# Side-chain swaps in a minibinder against an LSDAT domain protein

The target was an LSDAT prokaryote domain-containing protein from Cyanobacteriota.

Target sequence: MEQPCTYTFDNQLTADVIQVHNWGELPDALHRIGLQQILPTLVLVGGASKIAESDLKKLQNLFVEIIAPIAENLGIAVVDGGTDAGIMRFIGQARTHINASFPLVGVAAIGTVIRPGIPCTNADAAMLEPNHTHFVLVPGSNWGDESPWLAQIGSHLSQELPSVTIVVNGGEITWQDVGESIKAGRPTIVLSGSGRTADQLAAAMRGEEADQRAIELVASGLLHSIDMRKEAEELASMIEQILSSSKLNSAIHQA

Starting binder, 65 residues: SKKFNPNMTQEDLFEDLTETLKSAYKRLIKKYSKAKAKKKLKKIADRLGADPEEFEKMFAIILAS

Co-folded model of the target and the binder:
């Protein structure tokens, strides 16, 4: 486990950063960057490609009007891939726009990101998203190596508290992200109408023809579908219900 | 600090990601063969939100520049 540091971005925002070398380091690493308080946790996975312009506008507004505000109002942690593109940028920008204070935690393989003020030795690195408040840099030099870490960091932040994954659009790596969410036993909201992977999952949930991977993932019973165009208020309610709930664990303890 | 822009178009996202991939490709071709560099770049594009057809268009632009 490396010593934590602080990155300062061009927008003058700062982030606390730590590199981990193995799974055993995660609890201490999160503590060292100030994430020792257990919080309900929202994990964001996916992209923003091959979607109609009107739906892209709705998607962008969803982050500023629903997702970031509910994360702030519930006092939760938000976890994503932490690079400056797609929905990772949308949530970062939305958080800053509403002056929120919730932790926004980027999880990226050390060999795939450009670190501010540090000479880049990896040829395929991309920029970190400058509105994120924390970064956990994990082992790997290939894009996708972070996928199991993303899911497990979501679980370490929440512990016995609830967590949820939201799937928006998504490509090939997003299939792995959904699989890791299910392996972690996490309820997973599929944003229907957001395109690509999300729409394949939604189609499988309706019993329609879909990618075989979608059919297998739906069989877990952990997927929930929300229509992006028609059910924006239902999305907020579902996030709140899942992240404020201890239904199964409370029922067991009360019984 | 950058201002929030809820009106980014698909063309805006395409151009922005193409510039990111161009920077990565310049570094990749110093270290890897063209074929391996393209394969690695495709995984970057996938994670950052481009589908395979968009990636091929971006890559063609990068090669032409």
């Amino acid at each position: 486990m490396e010593q934590p540091c602080t990155y300062t971005f061009d927008n003058q925002l700062t982030a606390d950063v730590i590199q981990v070398h193995n799974w055993g380091e995660l609890p201490d690493a999160l503590h060292r960057i100030g994430l020792q308080q257990i919080l309900p946790t929202l994990v964001l996975v996916g992209g923003a490609s091959k979607i109609a312009e009107s739906d892209l506008k709705k998607l962008q507004n969803l982050f500023v009007e629903i997702i970031a505000p509910i994360a702030e109002n519930l006092g939760i942690a938000v976890v994503d891939g932490g690079t400056d593109a797609g929905i990772m940028r949308f949530i970062g920008q939305a958080r800053t726009h509403i002056n929120a204070s919730f932790p926004l935690v980027g999880v990226a393989a050390i060999g795939t990101v450009i670190r501010p003020g540090i000479p880049c030795t990896n040829a395929d690195a991309a920029m970190l998203e400058p509105n994120h408040t924390h970064f956990v840099l994990v082992p790997g030099s290939n894009w996708g190596d972070e996928s199991p870490w993303l899911a497990q960091i979501g679980s370490h932040l929440s512990q016995e508290l609830p967590s949820v994954t939201i799937v928006v659009n998504g490509g090939e790596i997003t299939w792995q992200d959904v699989g890791e969410s299910i392996k972690a036993g996490r309820p997973t909201i599929v944003l229907s109408g957001s395109g690509r992977t999300a729409d394949q999952l939604a189609a499988a949930m309706r019993g329609e023809e879909a990618d075989q991977r979608a059919i297998e993932l739906v069989a877990s019973g952990l997927l929930h579908s929300i229509d992006m165009r028609k059910e924006a208020e239902e999305l907020a309610s579902m996030i709140e219900q899942i992240l404020s709930s201890s239904k199964l664990n409370s029922a067991i303890h009360q019984a | 600090s950058k201002k929030f822009n809820p009106n980014m178009t698909q063309e805006d996202l395409f151009e922005d990601l193409t510039e990111t991939l161009k920077s990565a490709y310049k570094r990749l071709i110093k270290k890897y063969s063209k074929a391996k560099a393209k394969k690695k770049l495709k995984k970057i594009a996938d994670r950052l939100g481009a589908d395979p057809e968009e990636f091929e268009k971006m890559f063609a632009i990068i090669l032409a520049s």

All structures and binding effects here are model predictions, and experiments might show otherwise.

## Round 1: R47V

The first swap put valine in place of R47, in the binder's second helix. The arginine lay against target W143 and I173 and formed salt bridges with target E146 and D177.

In the R47V variant, the predicted bond with the target was far weaker than in the starting design, which remained the incumbent. No reliable bound arrangement emerged. Arginine offers a long hydrocarbon stem for packing and a positive tip for acidic partners, and short, uncharged valine probably failed on both reach and charge.

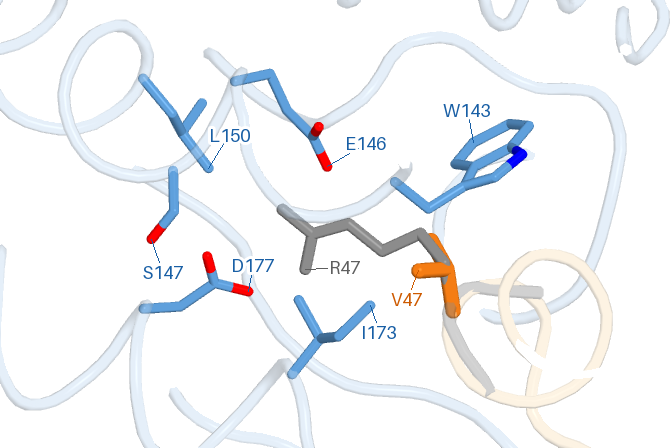
R47V beside target W143, E146, I173 and D177, with the old side chain in gray, the new one in orange and target residues in blue. In every panel, a dashed line is a polar contact in that particular model; the description keeps to bonds found in a majority of the models.

## Round 2: I44Q

Binder I44, also in the second helix, rested on target D124 and W143. It was swapped for glutamine.

All told, the I44Q variant was predicted to bind the target more strongly, and it became the incumbent. Q44 still packed against W143 and now hydrogen-bonded to the target backbone at D124 and A125. Binder A24 also met target D124, and binder E54 met target K50. The gain suggested that this partly polar site suited an amide better than pure hydrocarbon.

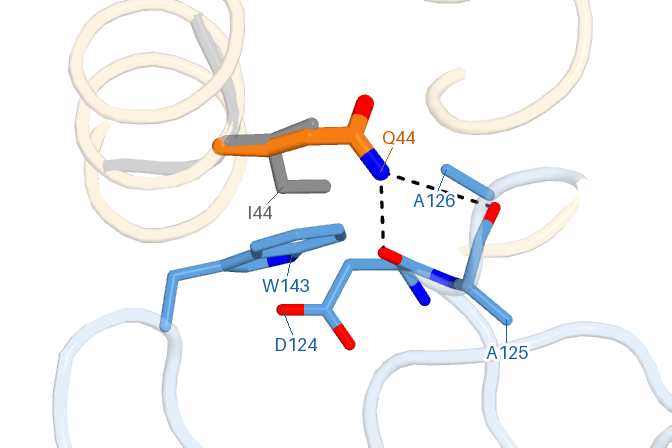
I44Q with target D124, A125, A126 and W143.

## Round 3: L48Q

At the end of the same helix, binder L48 sat against target A85 and W143. It too was changed to glutamine.

Per the model, binding after L48Q moved upward relative to the incumbent, so I44Q/L48Q was carried forward. Q48 kept the leucine's packing partners and added a hydrogen bond to target T83, a likely source of the gain. Other contacts rearranged: binder K40 bonded to the backbone of target S141, and Q44 settled against target M127, while binder A24 and R27 let go of target D124 and A123, respectively.

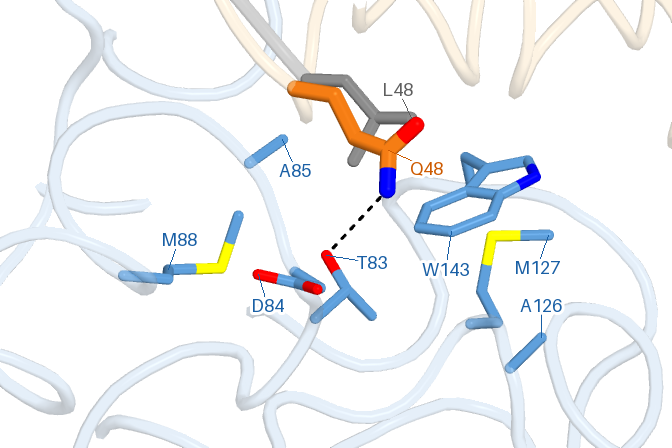
L48Q among target T83, A85, M127 and W143.

## Round 4: D16N

Binder D16, in the first helix, formed a salt bridge with target R89. Asparagine offered much the same shape without the charge.

In the prediction, D16N left binding about as it was, and the incumbent stayed. N16 only grazed R89, so the salt bridge had apparently contributed little. Ion pairs often yield a small net return, because water also satisfies charged groups well.

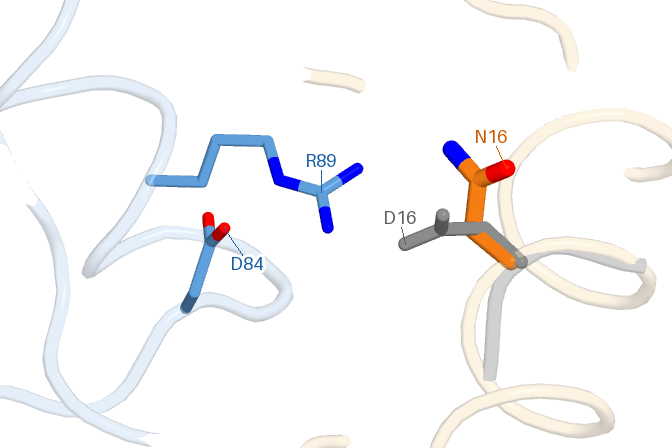
D16N near target D84 and R89.

## Round 5: E11F

Binder E11, early in the first helix, made only glancing contact with target E53. The swap introduced phenylalanine.

With E11F, computed binding to the target stayed roughly where it was, and the swap was not kept. The ring was just as marginal a neighbor of target E53, and presumably had no surface close enough to bury itself against.

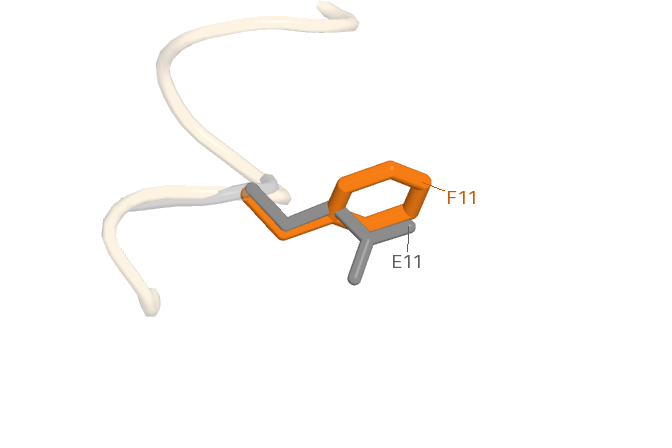
E11F, with no target residue near enough to be drawn.

## Round 6: G49P

Binder G49, in the loop between the second and third helices, hydrogen-bonded through its backbone to target R196. Proline took its place.

In the G49P variant, the modelled bond with the target was weaker than in the incumbent, which was retained. P49 packed against target G47 and A48, and the backbone of binder D51 gained a bond to target S49, but the R196 bond disappeared. So did the contacts of binder Q10, L13 and K40 with target A48, F90 and S141, respectively. Proline restricts backbone angles and has no amide hydrogen, so it may have disturbed a loop that bound through its main chain.

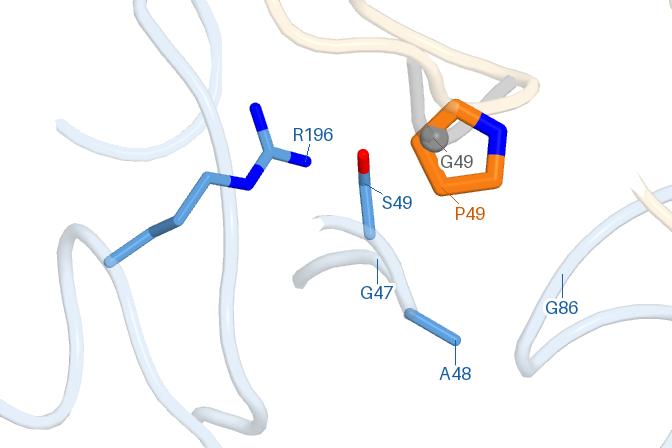
G49P beside target G47, A48, S49 and R196.

## Round 7: D46S

Binder D46, in the second helix, nestled against target G171, E172 and I173 and hydrogen-bonded to the backbone of E172 and I173. It was shortened to serine.

All told, the D46S variant was expected to bind the target far more weakly, and it was dropped. The model could not place it on the target with confidence. A carboxylate is well suited to accepting hydrogen bonds from consecutive backbone NH groups, a job that a small neutral hydroxyl probably could not take over.

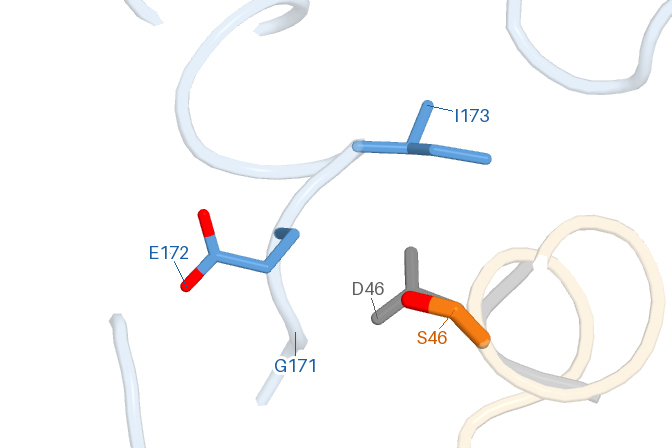
D46S near target G171, E172 and I173, with the variant laid onto the incumbent's pose.

## Round 8: K43L

Binder K43, in the second helix, only brushed target N142, W143 and I173. It was replaced by leucine.

Per the model, binding after K43L moved neither up nor down to any clear degree, leaving the incumbent in place. L43 did pack against N142, but this contact at the rim of the site seemed to be worth little.

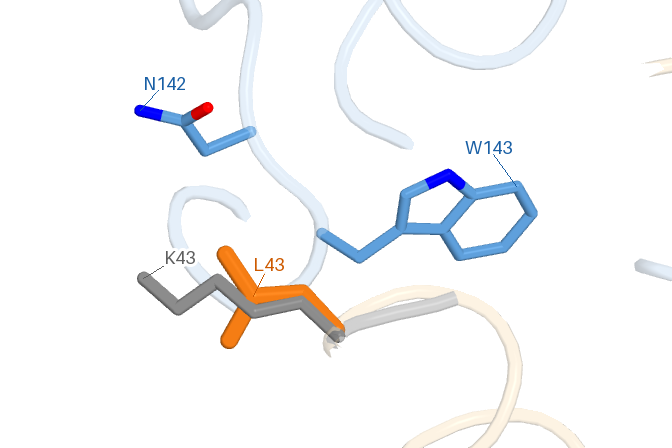
K43L next to target N142 and W143.

## Round 9: G49W

This round returned to binder G49, whose backbone bonded to target R196, and installed tryptophan.

The predicted effect of G49W was to leave binding essentially as it was, and glycine was retained. W49 preserved the R196 bond, packed against target G47, A48, S49 and G86, and made a backbone-to-backbone hydrogen bond with S49. The backbone of binder D51 also bonded to target S49, while binder Q10 lost its bond to target A48.

The added contacts brought no evident benefit. Since so large a residue was tolerated, proline's penalty more likely came from its backbone chemistry than from bulk.

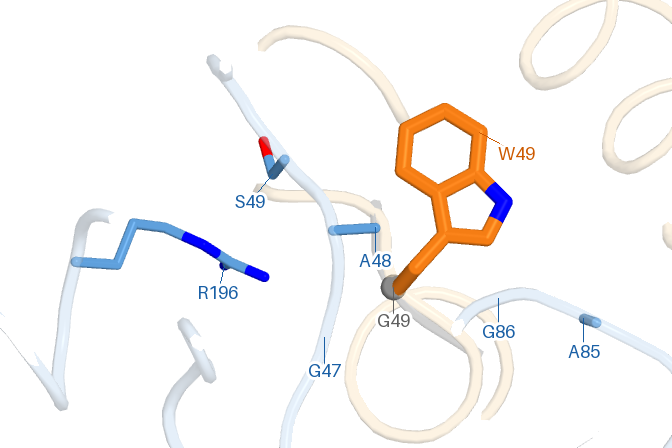
G49W with target G47, A48, S49, G86 and R196.

## Round 10: Q44M

In the incumbent, binder Q44 lay against target M127 and W143. Methionine offered a similar length without the amide.

When it came to Q44M, predicted binding got worse, so glutamine stayed. M44 packed against target D124, A126 and W143. Binder R27 regained contacts with target A123 and A125, but binder K40 lost its hydrogen bonds to target S141 and N142, and binder N7 lost its bond to target K57.

Both isoleucine and methionine had now fared worse than glutamine, which pointed to a preference for a polar tip. The incumbent no longer showed the Q44 hydrogen bonds of round 2, however, so those bonds alone could not explain it.

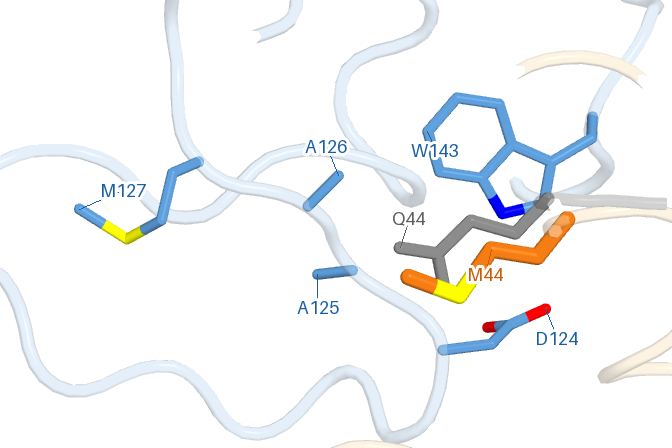
Q44M among target D124, A126, M127 and W143.

## Round 11: E54A

Binder E54, near the start of the third helix, hydrogen-bonded to target S49. It was trimmed to alanine.

In the E54A variant, the computed bond with the target was far weaker than in the incumbent, and the swap was discarded. No dependable complex was obtained. The carboxylate's hold on the S49 loop thus appeared to matter more than its modest footprint suggested.

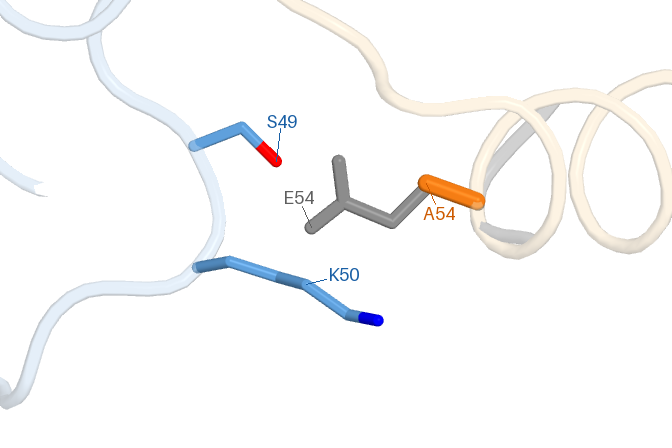
E54A near target S49 and K50, with the variant laid onto the incumbent's pose.

## Round 12: D46T

Binder D46, which lay along target G171 to I173 and bonded to the backbone there, was next swapped for threonine.

All told, the D46T variant was predicted to bind far more weakly, and the incumbent stood. As with serine, its placement on the target was uncertain. An extra methyl group evidently did not help a hydroxyl stand in for the carboxylate.

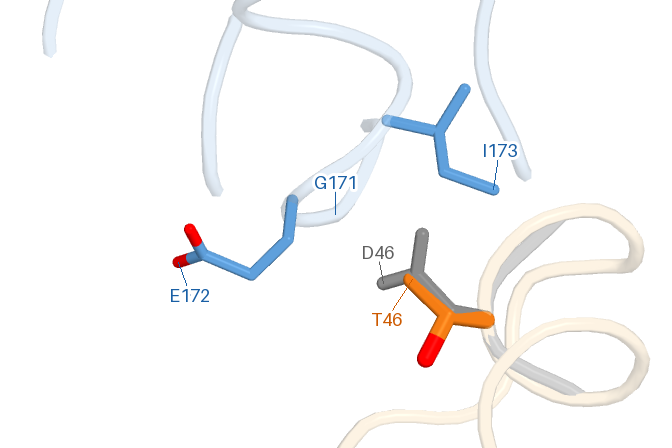
D46T near target G171, E172 and I173, with the variant laid onto the incumbent's pose.

## Round 13: R47M

Binder R47, which packed against target W143 and I173 and paired with target E146 and D177, was changed to methionine.

Per the model, binding after R47M moved downward, and arginine was kept. M47 still lay against W143 and I173 and also touched target M88, but the salt bridges were gone. Binder Q48 lost contact with target W143, and binder G49 lost its bond to target R196. Methionine held a pose where valine had not, suggesting that a long stem did part of the work and the positive charge did the rest.

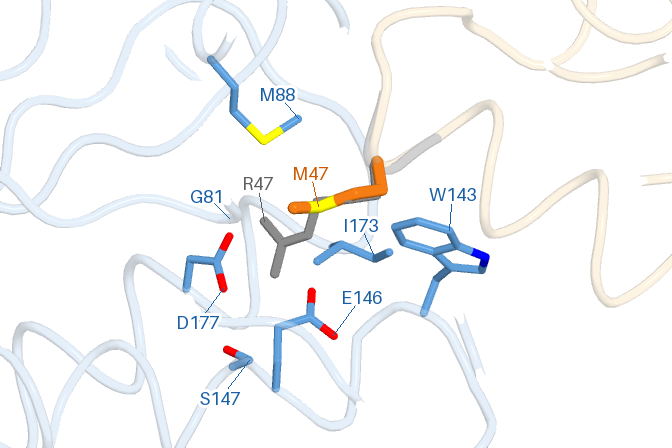
R47M with target M88, W143, E146, I173 and D177.

## Round 14: E54Q

Binder E54, the hydrogen-bond partner of target S49, was swapped for glutamine, its neutral look-alike.

What E54Q did to predicted binding was weaken it greatly, so the incumbent remained. The binder shifted on the target, and Q54 scarcely reached S49. Binder K40, Q44 and Q48 lost contacts with target S141, M127 and W143, respectively. Taken with the alanine result, this implied a need for the charge itself, perhaps because a carboxylate is the stronger acceptor and target K50 lay nearby.

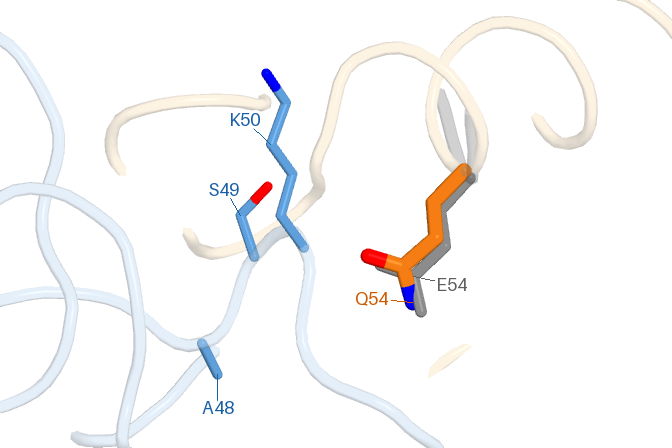
E54Q near target A48, S49 and K50, with the old binder laid onto the new pose.

## Round 15: D46F

Phenylalanine replaced binder D46, the residue bonded to the backbone of target E172 and I173.

With D46F, modelled binding to the target got worse, and the swap was not adopted. F46 only skimmed E172 and I173, and the hydrogen bonds were lost. Every replacement here had removed the carboxylate and fared worse, supporting its importance. The contacts did not explain why phenylalanine cost less than serine or threonine.

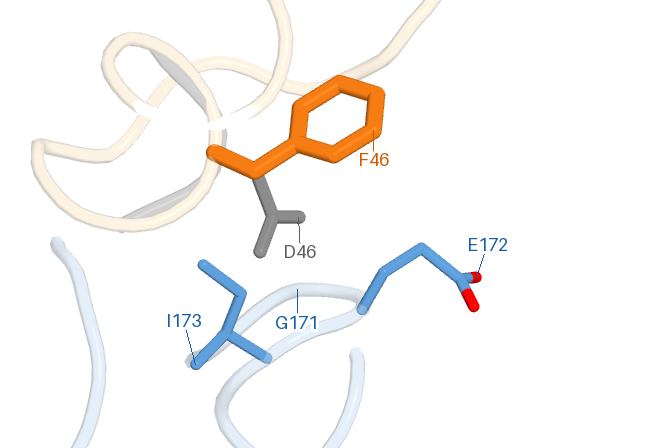
D46F beside target G171, E172 and I173.

## The final design and what the target wants

The best design was I44Q/L48Q, with a confidently modelled interface and far better predicted binding than the start.

Final sequence: SKKFNPNMTQEDLFEDLTETLKSAYKRLIKKYSKAKAKKKLKKQADRQGADPEEFEKMFAIILAS

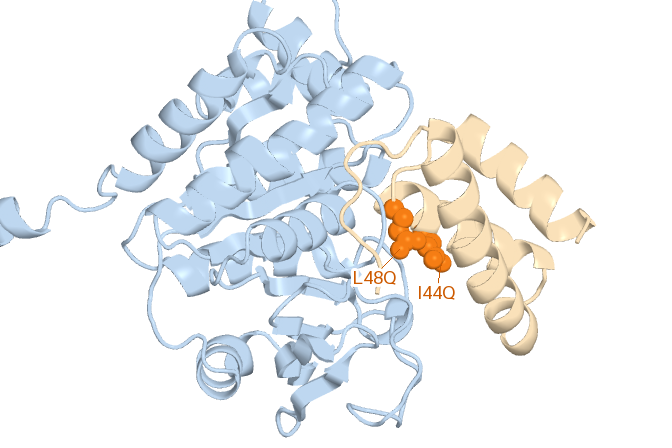
The final complex, with the target in pale blue, the binder in pale orange and the side chains changed by I44Q/L48Q as orange spheres.

The predictions favored three charged anchors on the binder: aspartate at 46 against the backbone of target E172 and I173, arginine at 47 reaching past target W143 to E146 and D177, and glutamate at 54 on target S49. Around target W143, they preferred glutamine at binder positions 44 and 48, where it could pack while offering a polar tip.

Binder positions 11, 16 and 43 were indifferent to the swaps tried, and position 49 accepted glycine or tryptophan. Binder F4, on target V64, Q93 and H97, and L13, on target L56 and F90, supplied hydrophobic packing but were never tested.

The predictions argued against proline at 49, against the hydrophobic residues tried at 44 and 48, and above all against removing the charge at 46, 47 or 54.